# A Nanobody on an Epoxide Hydrolase Domain: Reading an Interface Residue by Residue

The target is a limonene-1,2-epoxide hydrolase domain-containing protein from Alphaproteobacteria.

Target sequence: MSVEAEAKIREFLSVFHTGSLDTKQLSSYFSESATYLHRARHAEPLRGRSAIIEELEQQFTRYSDCACQIHAIASTDRQVFTERTDEVVMRRDGKRVSVLLCGIFDLDMEYRITNWREYWDMDDVLKQTSDVGA

Starting nanobody sequence: QVQLVESGGRLVQTGGSLRLSCAASGDTFGTNIMGWFRQAPGKEREFVAAIELGEGITYYADSVAGRFTISRDNAKNTVALQMNSLKPEDTAIYYCAAMGLRSPFNMEVYWGQGTQVTVSS

Computed backbone of the complex, before any changes:
């Protein structure tokens, strides 16, 4: 269990609650060679801090009103496990989308994220998809 | 850009079967899921079935599970929806969708023009 690791991840997730992303702030949470699996097992990992920041910037263009609600958090020395409901308003249709997910974070000795993996239910996402346009 | 062309919608009797087809063409970069949605008069578009283009994992709405089967033909870049045991409540415009899903909140969706399925009693 690591109180410092858990606090770091809580802080990271709270960045998304703002109305705009601070790229410099976000970059500070990742190691240079960090990887991000936005869909574990079924996606190629994003590799490198720059690629991860680009992805997060793209995600932020698609929604507003982001709220990450942590239901449970646990840690080992350098791993943090979160059970969350993440909720946004999608810009494409103005609808609220709410997803239950598990996020796992590996950290280095300086508490920077080296690997970020997310697990969520595809059925849950598909049933909330109602956009009528490109 | 992805372009989607559906075919196969028509009038069928309750209990009948129908097969829809969707051909995808153009730039499919980033597309990893194809599927079917439907919209009945006065209702919002709803999910019907989807298949992942990589491992072929399939997903179905509860209302169609066991009656509909989605499949793909990678050689022809098409997906099909086999619809059995059709009910009047299956009456809708059926839309093919190509989806580039990165995360729950980072997804591009491209829609076809739709094909009408009508199930009479």
């Amino acid at each position: 269990m690591s109180v410092e690791a858990e606090a770091k991840i809580r802080e990271f997730l709270s960045v998304f609650h703002t109305g705009s992303l601070d790229t410099k702030q976000l970059s500070s949470y990742f190691s240079e060679s960090a990887t991000y699996l936005h869909r574990a097992r079924h996606a190629e990992p994003l590799r490198g801090r720059s690629a991860i920041i680009e992805e997060l910037e793209q995600q932020f263009t698609r929604y507003s009103d982001c709220a990450c609600q942590i239901h449970a958090i646990a840690s080992t020395d350098r791993q943090v496990f979160t059970e969350r409901t993440d909720e946004v308003v999608m810009r494409r249709d103005g609808k609220r989308v709410s997803v239950l997910l598990c996020g796992i974070f590996d950290l280095d000795m300086e508490y920077r994220i080296t690997n970020w993996r997310e697990y969520w239910d595809m059925d849950d996402v598909l049933k909330q998809t109602s956009d009528v346009g490109a | 850009q992805v372009q989607l062309v559906e075919s196969g919608g028509r009038l069928v009797q309750t209990g009948g079967s129908l097969r829809l087809s969707c051909a995808a063409s153009g730039d499919t970069f980033g597309t990893n899921i194809m599927g079917w949605f439907r919209q009945a008069p006065g209702k919002e578009r709803e999910f019907v079935a989807a298949i992942e283009l990589g491992e072929g994992i399939t997903y179905y709405a509860d209302s169609v599970a066991g009656r509909f089967t989605i499949s793909r033909d990678n050689a022809k870049n098409t997906v099909a929806l086999q619809m059995n045991s059709l009910k009047p409540e299956d009456t809708a415009i059926y839309y093919c969708a190509a989806m580039g899903l990165r995360s729950p909140f980072n997804m591009e969706v491209y829609w076809g023009q739709g094909t009408q399925v009508t199930v009479s009693s």

Every structure and every binding effect described here is computed, not measured, and experiments might tell a different story.

## CDR2 and the crown of CDR3

The first mutant carries Tyr59→Glu + Asn106→His (numbering runs sequentially along each chain). In the parent sequence, Tyr59 in CDR2 hydrogen-bonds to the target's Arg39 and packs against its Met122, Asp123 and Leu126. Asn106 in CDR3 hydrogen-bonds to the target's Glu55 and Arg62. According to the prediction, the double mutant binds the target worse than the parent sequence, which is retained. Glu59 still lies against Met122 and Asp123 but loses Arg39 and Leu126, while His106 keeps Glu55 but not the hydrogen bond to Arg62. A likely contributor is charge repulsion, since Glu59 sits close to the target's Asp121 and Asp123.

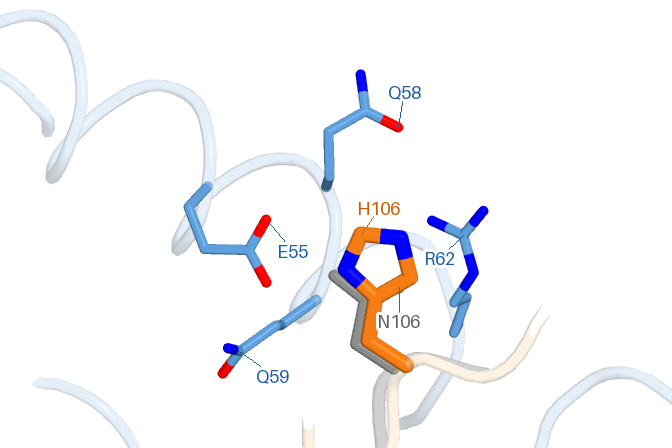
Close-up of Asn106→His with the target's Glu55, Gln58, Gln59 and Arg62; the old side chain is gray, the new one orange and the target's residues blue. Dashes in these pictures mark polar contacts in a single prediction; only those that persist from model to model count as bonds in the text.

The second mutant carries Glu52→Gln + Ser103→Arg. Glu52 in CDR2 forms a salt bridge with the target's Arg39; Ser103 in CDR3 packs on His38 and hydrogen-bonds to Gln59. The predicted affinity conferred by this pair trails that of the parent sequence by a wide margin, and neither substitution is kept. Gln52 exchanges the salt bridge for a hydrogen bond to His42. Arg103 gains hydrogen bonds to Tyr36 and Tyr63 and salt bridges with Asp86 and Glu118, though it also approaches the like-charged Arg84. The longer list of contacts does not explain the large loss; the missing charge pair at position 52 is one possible factor.

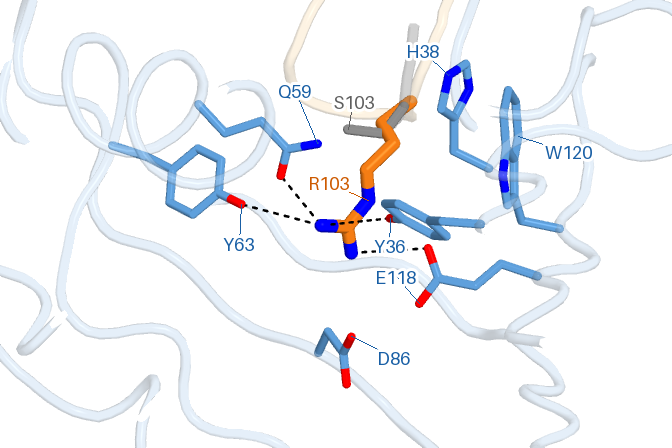
Close-up of Ser103→Arg with the target's Tyr36, His38, Gln59, Tyr63, Asp86, Glu118 and Trp120.

The third mutant carries Tyr59→Ser + Arg102→Gln. Tyr59 has the contacts already described, and Arg102 in CDR3 packs on the target's His38, hydrogen-bonds to it through its backbone, and pairs with the target's Glu55. Judged against the parent sequence, this double substitution is predicted to confer diminished binding, so the parent stands. Ser59 keeps only a hydrogen bond to Asp123, and Gln102 makes just marginal contact with His38, Arg39 and Trp120. A neutral Gln cannot replace the salt bridge to Glu55, which may account for part of the loss.

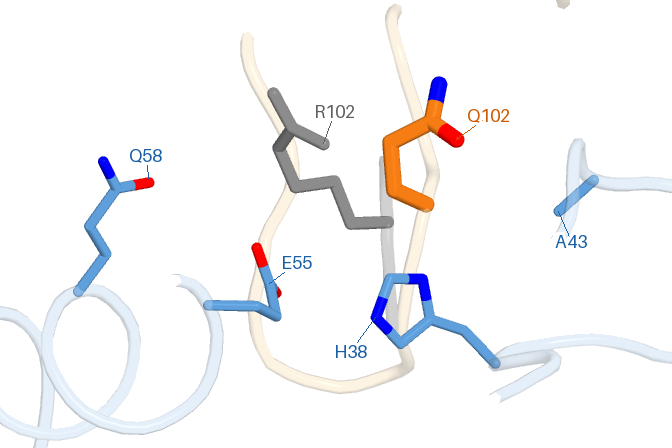
Close-up of Arg102→Gln with the target's His38, Ala43, Glu55 and Gln58.

## The two arms of CDR3

The next mutant carries Ile57→Thr + Val109→Ile. Ile57 in CDR2 only grazes the target's His42, and Val109, late in CDR3, makes slight contact with Thr129, Gly133 and Ala134. Carrying this pair, the nanobody is probably a stronger binder than the parent sequence, and both substitutions are carried forward. Thr57 has no steady contact with the target, whereas Ile109 now packs on Arg92. The longer aliphatic side chain at 109 may supply the gain, but the two changes are not separated.

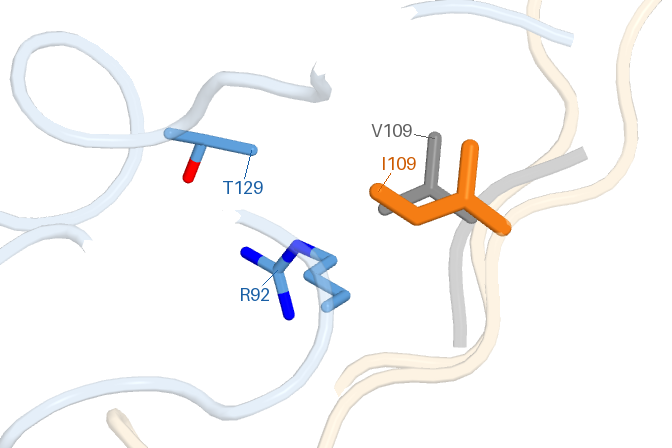
Close-up of Val109→Ile with the target's Arg92 and Thr129.

To this new parent the following mutant adds Leu101→Ile + Glu108→Asp. Leu101 packs on the target's Trp120 and Met122; Glu108 packs on Arg62 and forms a salt bridge with it. According to the prediction, the Leu101→Ile + Glu108→Asp mutant binds the target better than the parent sequence, and it becomes the parent. Ile101 retains Met122 but not Trp120, and the shorter Asp108 preserves the salt bridge. Elsewhere, the binder's Met99 packs on Leu126 and the backbone of Met107 hydrogen-bonds to Arg62. These neighboring gains may matter more than the direct changes, which look neutral at best.

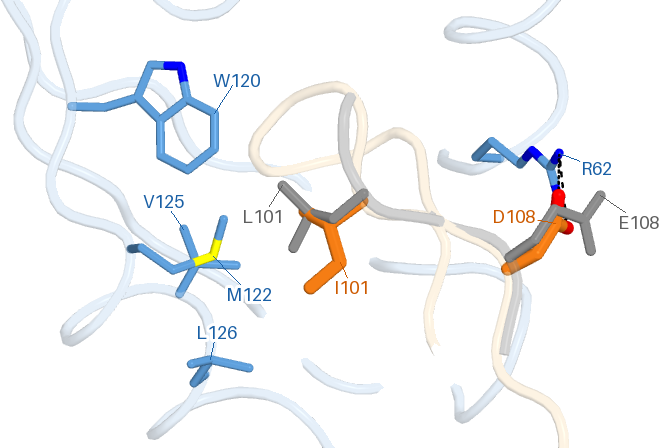
Close-up of Leu101→Ile + Glu108→Asp with the target's Arg62, Trp120, Met122, Val125 and Leu126.

## The center of CDR3

The next mutant carries Arg102→Ser + Phe105→Leu. Arg102 still pairs with the target's Glu55, and Phe105 packs across Tyr63, Asp86, Val88, Met90, Val97 and Val99. The predicted affinity of this mutant trails that of the parent sequence, which is retained. Ser102 keeps its backbone hydrogen bond and packing at His38 but has no charge to offer Glu55. Leu105 touches only Tyr63 and Val88. The smaller, non-aromatic side chain probably fills less of this largely hydrophobic site.

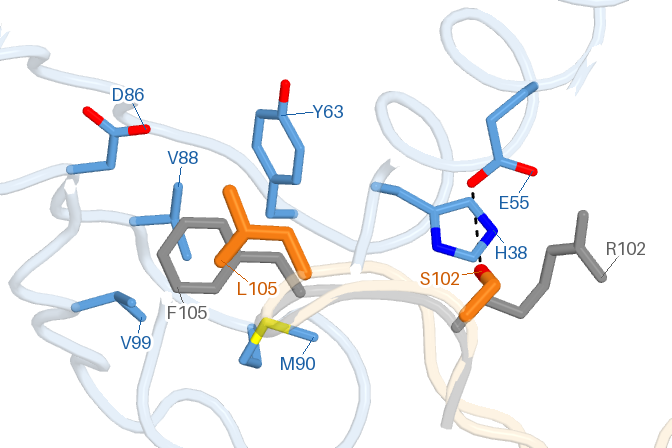
Close-up of Arg102→Ser + Phe105→Leu with the target's His38, Glu55, Tyr63, Asp86, Val88, Met90 and Val99.

Next comes Pro104→Leu + Ile109→His. Pro104 packs on the target's Val99, Trp120 and Val125, and Ile109 on Arg92. Judged against the parent sequence, this pair is predicted to confer greatly diminished binding, and neither substitution is kept. Leu104 loses Val125, while His109 hydrogen-bonds to Arg92 and packs on Thr129. The neighboring Phe105 also gives up Met90, which suggests, without proving, that replacing the proline disturbs the side chain beside it.

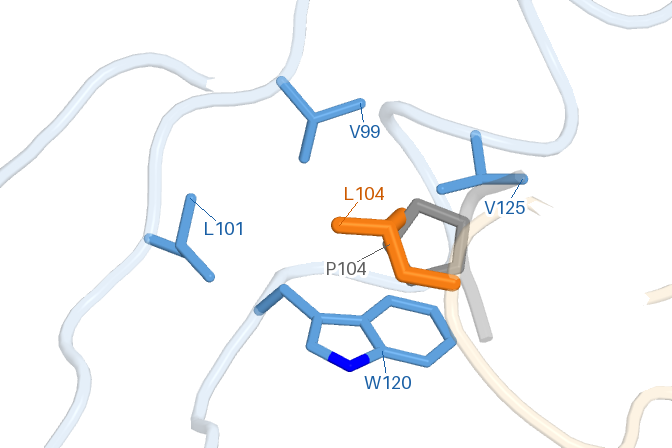
Close-up of Pro104→Leu with the target's Val99, Leu101, Trp120 and Val125.

## CDR1, CDR2 and the later part of CDR3

The next mutant carries Phe29→Ser + Met107→Leu. Phe29 in CDR1 has no steady contact with the target; Met107 packs on Arg92 and hydrogen-bonds to Arg62 through its backbone. Carrying this pair, the nanobody is probably no different a binder from the parent sequence, which stays in place. Ser29 remains clear of the target, and Leu107 keeps the backbone hydrogen bond but not the packing on Arg92. That packing may therefore contribute little, unless the partner change masks its loss.

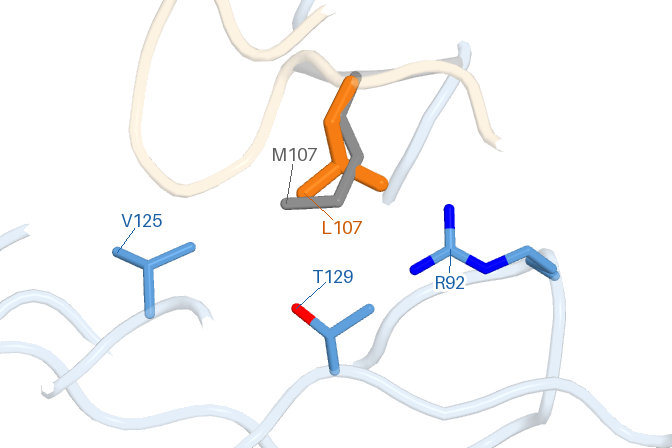
Close-up of Met107→Leu with the target's Arg92, Val125 and Thr129.

The following mutant carries Tyr59→Met + Ile109→Leu. In the current parent, Tyr59 packs on the target's Met122, Asp123 and Leu126, and Ile109 on Arg92. According to the prediction, this mutant binds the target worse than the parent sequence, which is retained. Met59 touches the same three residues, and Leu109 adds Thr129 to Arg92. The contacts do not explain the loss.

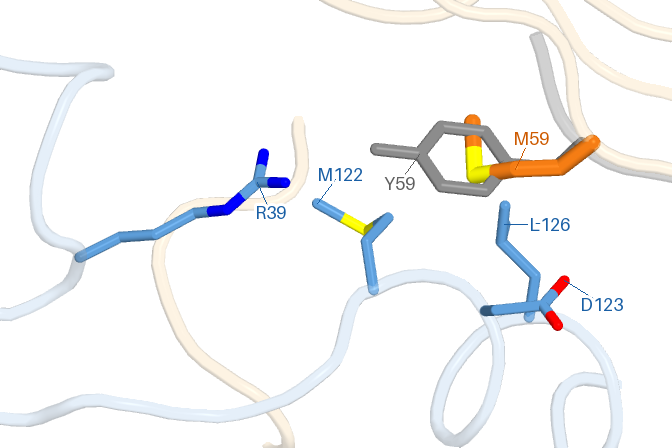
Close-up of Tyr59→Met with the target's Arg39, Met122, Asp123 and Leu126.

Position 59 changes again in Tyr59→Thr + Pro104→Asn, where the old residues have the contacts just described for Tyr59 and, for Pro104, Val99, Trp120 and Val125. The predicted affinity falls far below that of the parent sequence, and both substitutions are dropped. Thr59 gains a hydrogen bond to Asp123 but loses Met122; Asn104 loses Val125. Phe105 also loses Met90, and Ile109 loses Arg92. A polar Asn is probably a poor match for the hydrophobic surroundings of position 104.

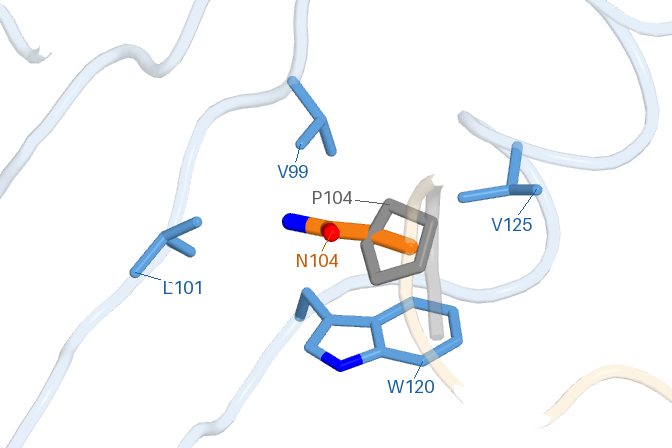
Close-up of Pro104→Asn with the target's Val99, Leu101, Trp120 and Val125.

## Around the target's Glu55 and Arg62

The next mutant carries Ile33→Val + Asn106→Tyr. Ile33 in CDR1 packs on the target's Met122, while Asn106 hydrogen-bonds to Glu55 and Arg62 and packs on Gln59. Judged against the parent sequence, this pair is predicted to confer improved binding, and both substitutions are carried forward. Val33 only brushes Met122. Tyr106 gives up the hydrogen bonds but packs on Glu55, Gln58, Gln59 and Arg62. The broad aromatic side chain is the likelier source of the gain, though the pair was not split.

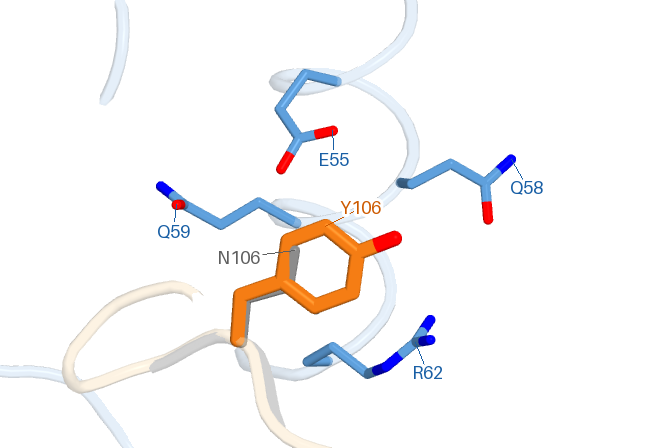
Close-up of Asn106→Tyr with the target's Glu55, Gln58, Gln59 and Arg62.

On this parent, the next mutant carries Glu55→Asp + Met107→Lys. The binder's own Glu55, in CDR2, lightly touches the target's Arg41 and His42; Met107 packs on Arg92. Carrying this pair, the nanobody is probably a weaker binder than the parent sequence, which is kept. Asp55 hydrogen-bonds to His42, and Lys107 packs on Val125 and hydrogen-bonds to Thr129. Farther off, the binder's Glu44 loses its salt bridge with Lys95. One possible reason is that a positive Lys is unwelcome where Met lay against the positive Arg92.

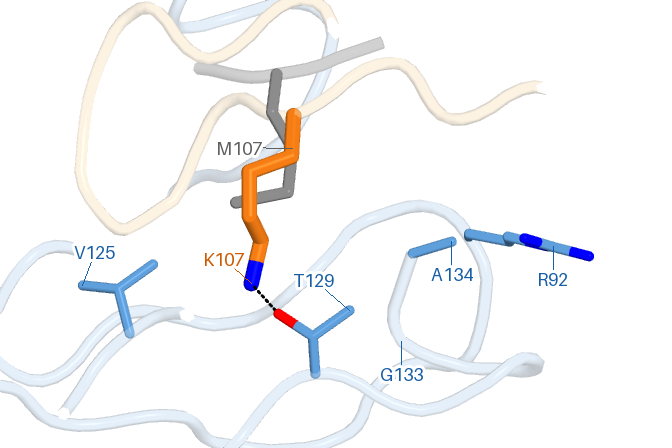
Close-up of Met107→Lys with the target's Arg92, Val125, Thr129, Gly133 and Ala134.

## The CDR3 tip and its neighbors

The next mutant carries Pro104→Met + Phe105→Trp, replacing the two residues that cover the target's Val99 from adjacent positions. According to the prediction, it binds the target worse than the parent sequence, which is retained. Met104 keeps all of proline's contacts and adds the target's Leu101. Trp105 keeps most of phenylalanine's but loses Met90. The larger Trp may fit this site less well than Phe.

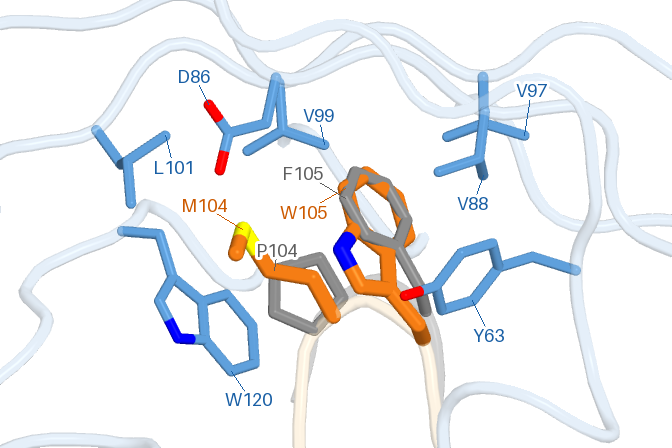
Close-up of Pro104→Met + Phe105→Trp with the target's Tyr63, Asp86, Val88, Val97, Val99, Leu101 and Trp120.

Another mutant carries Phe105→Arg + Ile109→Val. Phe105 packs on Tyr63, Asp86, Val88, Met90, Val97 and Val99; Ile109 packs on Arg92. The predicted affinity trails that of the parent sequence by a large margin, and neither substitution is kept. Arg105 forms salt bridges with Asp86 and Glu118 and hydrogen bonds to Tyr36 and Gln59, yet abandons Val88, Met90, Val97 and Val99. Val109 barely reaches Arg92. The new polar contacts probably do not repay the lost hydrophobic packing.

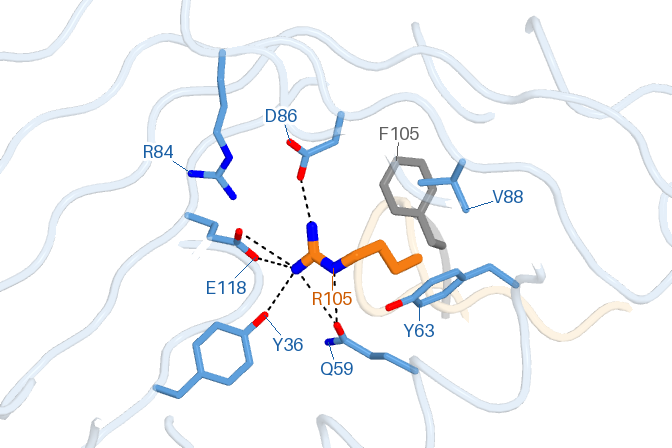
Close-up of Phe105→Arg with the target's Tyr36, Gln59, Tyr63, Arg84, Asp86, Val88 and Glu118.

A further mutant carries Ser103→Asn + Tyr106→Gly. Ser103 packs on His38 and hydrogen-bonds to Gln59; Tyr106 packs on Glu55, Gln58, Gln59 and Arg62. Judged against the parent sequence, this pair is predicted to confer much diminished binding, and the parent stands. Asn103 packs on Gln59 but loses the hydrogen bond and His38, while Gly106 scarcely meets Arg62. Having no side chain, Gly106 cannot replace the tyrosine's packing, a probable factor in the loss.

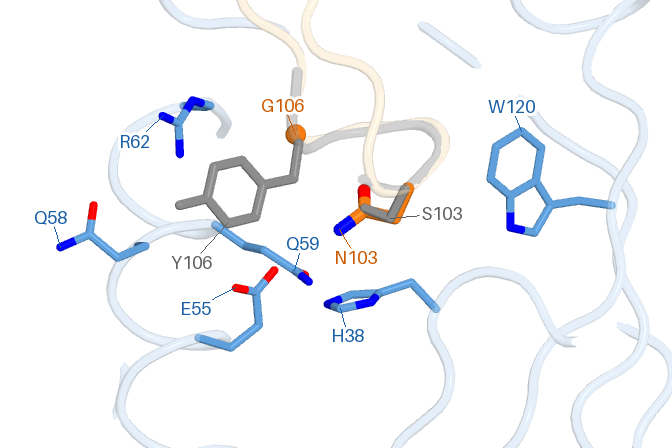
Close-up of Ser103→Asn + Tyr106→Gly with the target's His38, Glu55, Gln58, Gln59, Arg62 and Trp120.

The best design overall is therefore the parent that emerged with Ile33→Val + Asn106→Tyr. It also carries Ile57→Thr, Val109→Ile, Leu101→Ile and Glu108→Asp, and is predicted to bind far better than the starting sequence.

Final nanobody sequence: QVQLVESGGRLVQTGGSLRLSCAASGDTFGTNVMGWFRQAPGKEREFVAAIELGEGTTYYADSVAGRFTISRDNAKNTVALQMNSLKPEDTAIYYCAAMGIRSPFYMDIYWGQGTQVTVSS

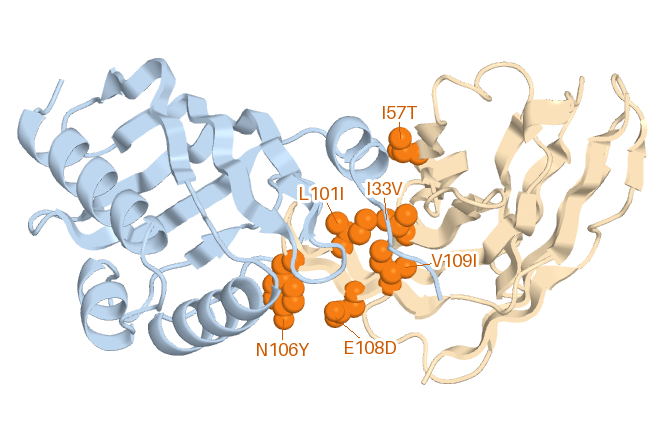
The whole final complex, with the target pale blue, the binder pale orange and the side chains that differ from the start shown as orange spheres.

## What this target wants from a binder

The predictions favor a CDR3 with a hydrophobic center. Phe105 faces Tyr63, Val88, Met90, Val97 and Val99, and mutants with Leu, Trp or Arg there all fare worse. Pro104, against Val99, Trp120 and Val125, is likewise best left alone: Leu, Asn and Met all appear in weaker mutants. Beside them, position 106 favors a broad aromatic side chain over the target's Glu55, Gln58, Gln59 and Arg62.

Charge matters around this center. Arg102 suits the target's Glu55, Asp108 suits Arg62, and Glu52 suits Arg39. In CDR2, Tyr59 is the safest choice beside Met122, Asp123 and Leu126; Glu, Ser, Met and Thr all accompany losses. Ile109 is favored over the alternatives tried, while Met107 seems to tolerate Leu better than Lys. Small Ser103 is preferable to Arg or Asn.

What to avoid, on these predictions, is negative charge near Asp121 and Asp123, polar or charged groups in the hydrophobic center, and trust in contact lists alone, since new salt bridges accompany some of the largest predicted losses. Because every mutant changed two positions at once, each of these preferences is an inference that single substitutions would need to test.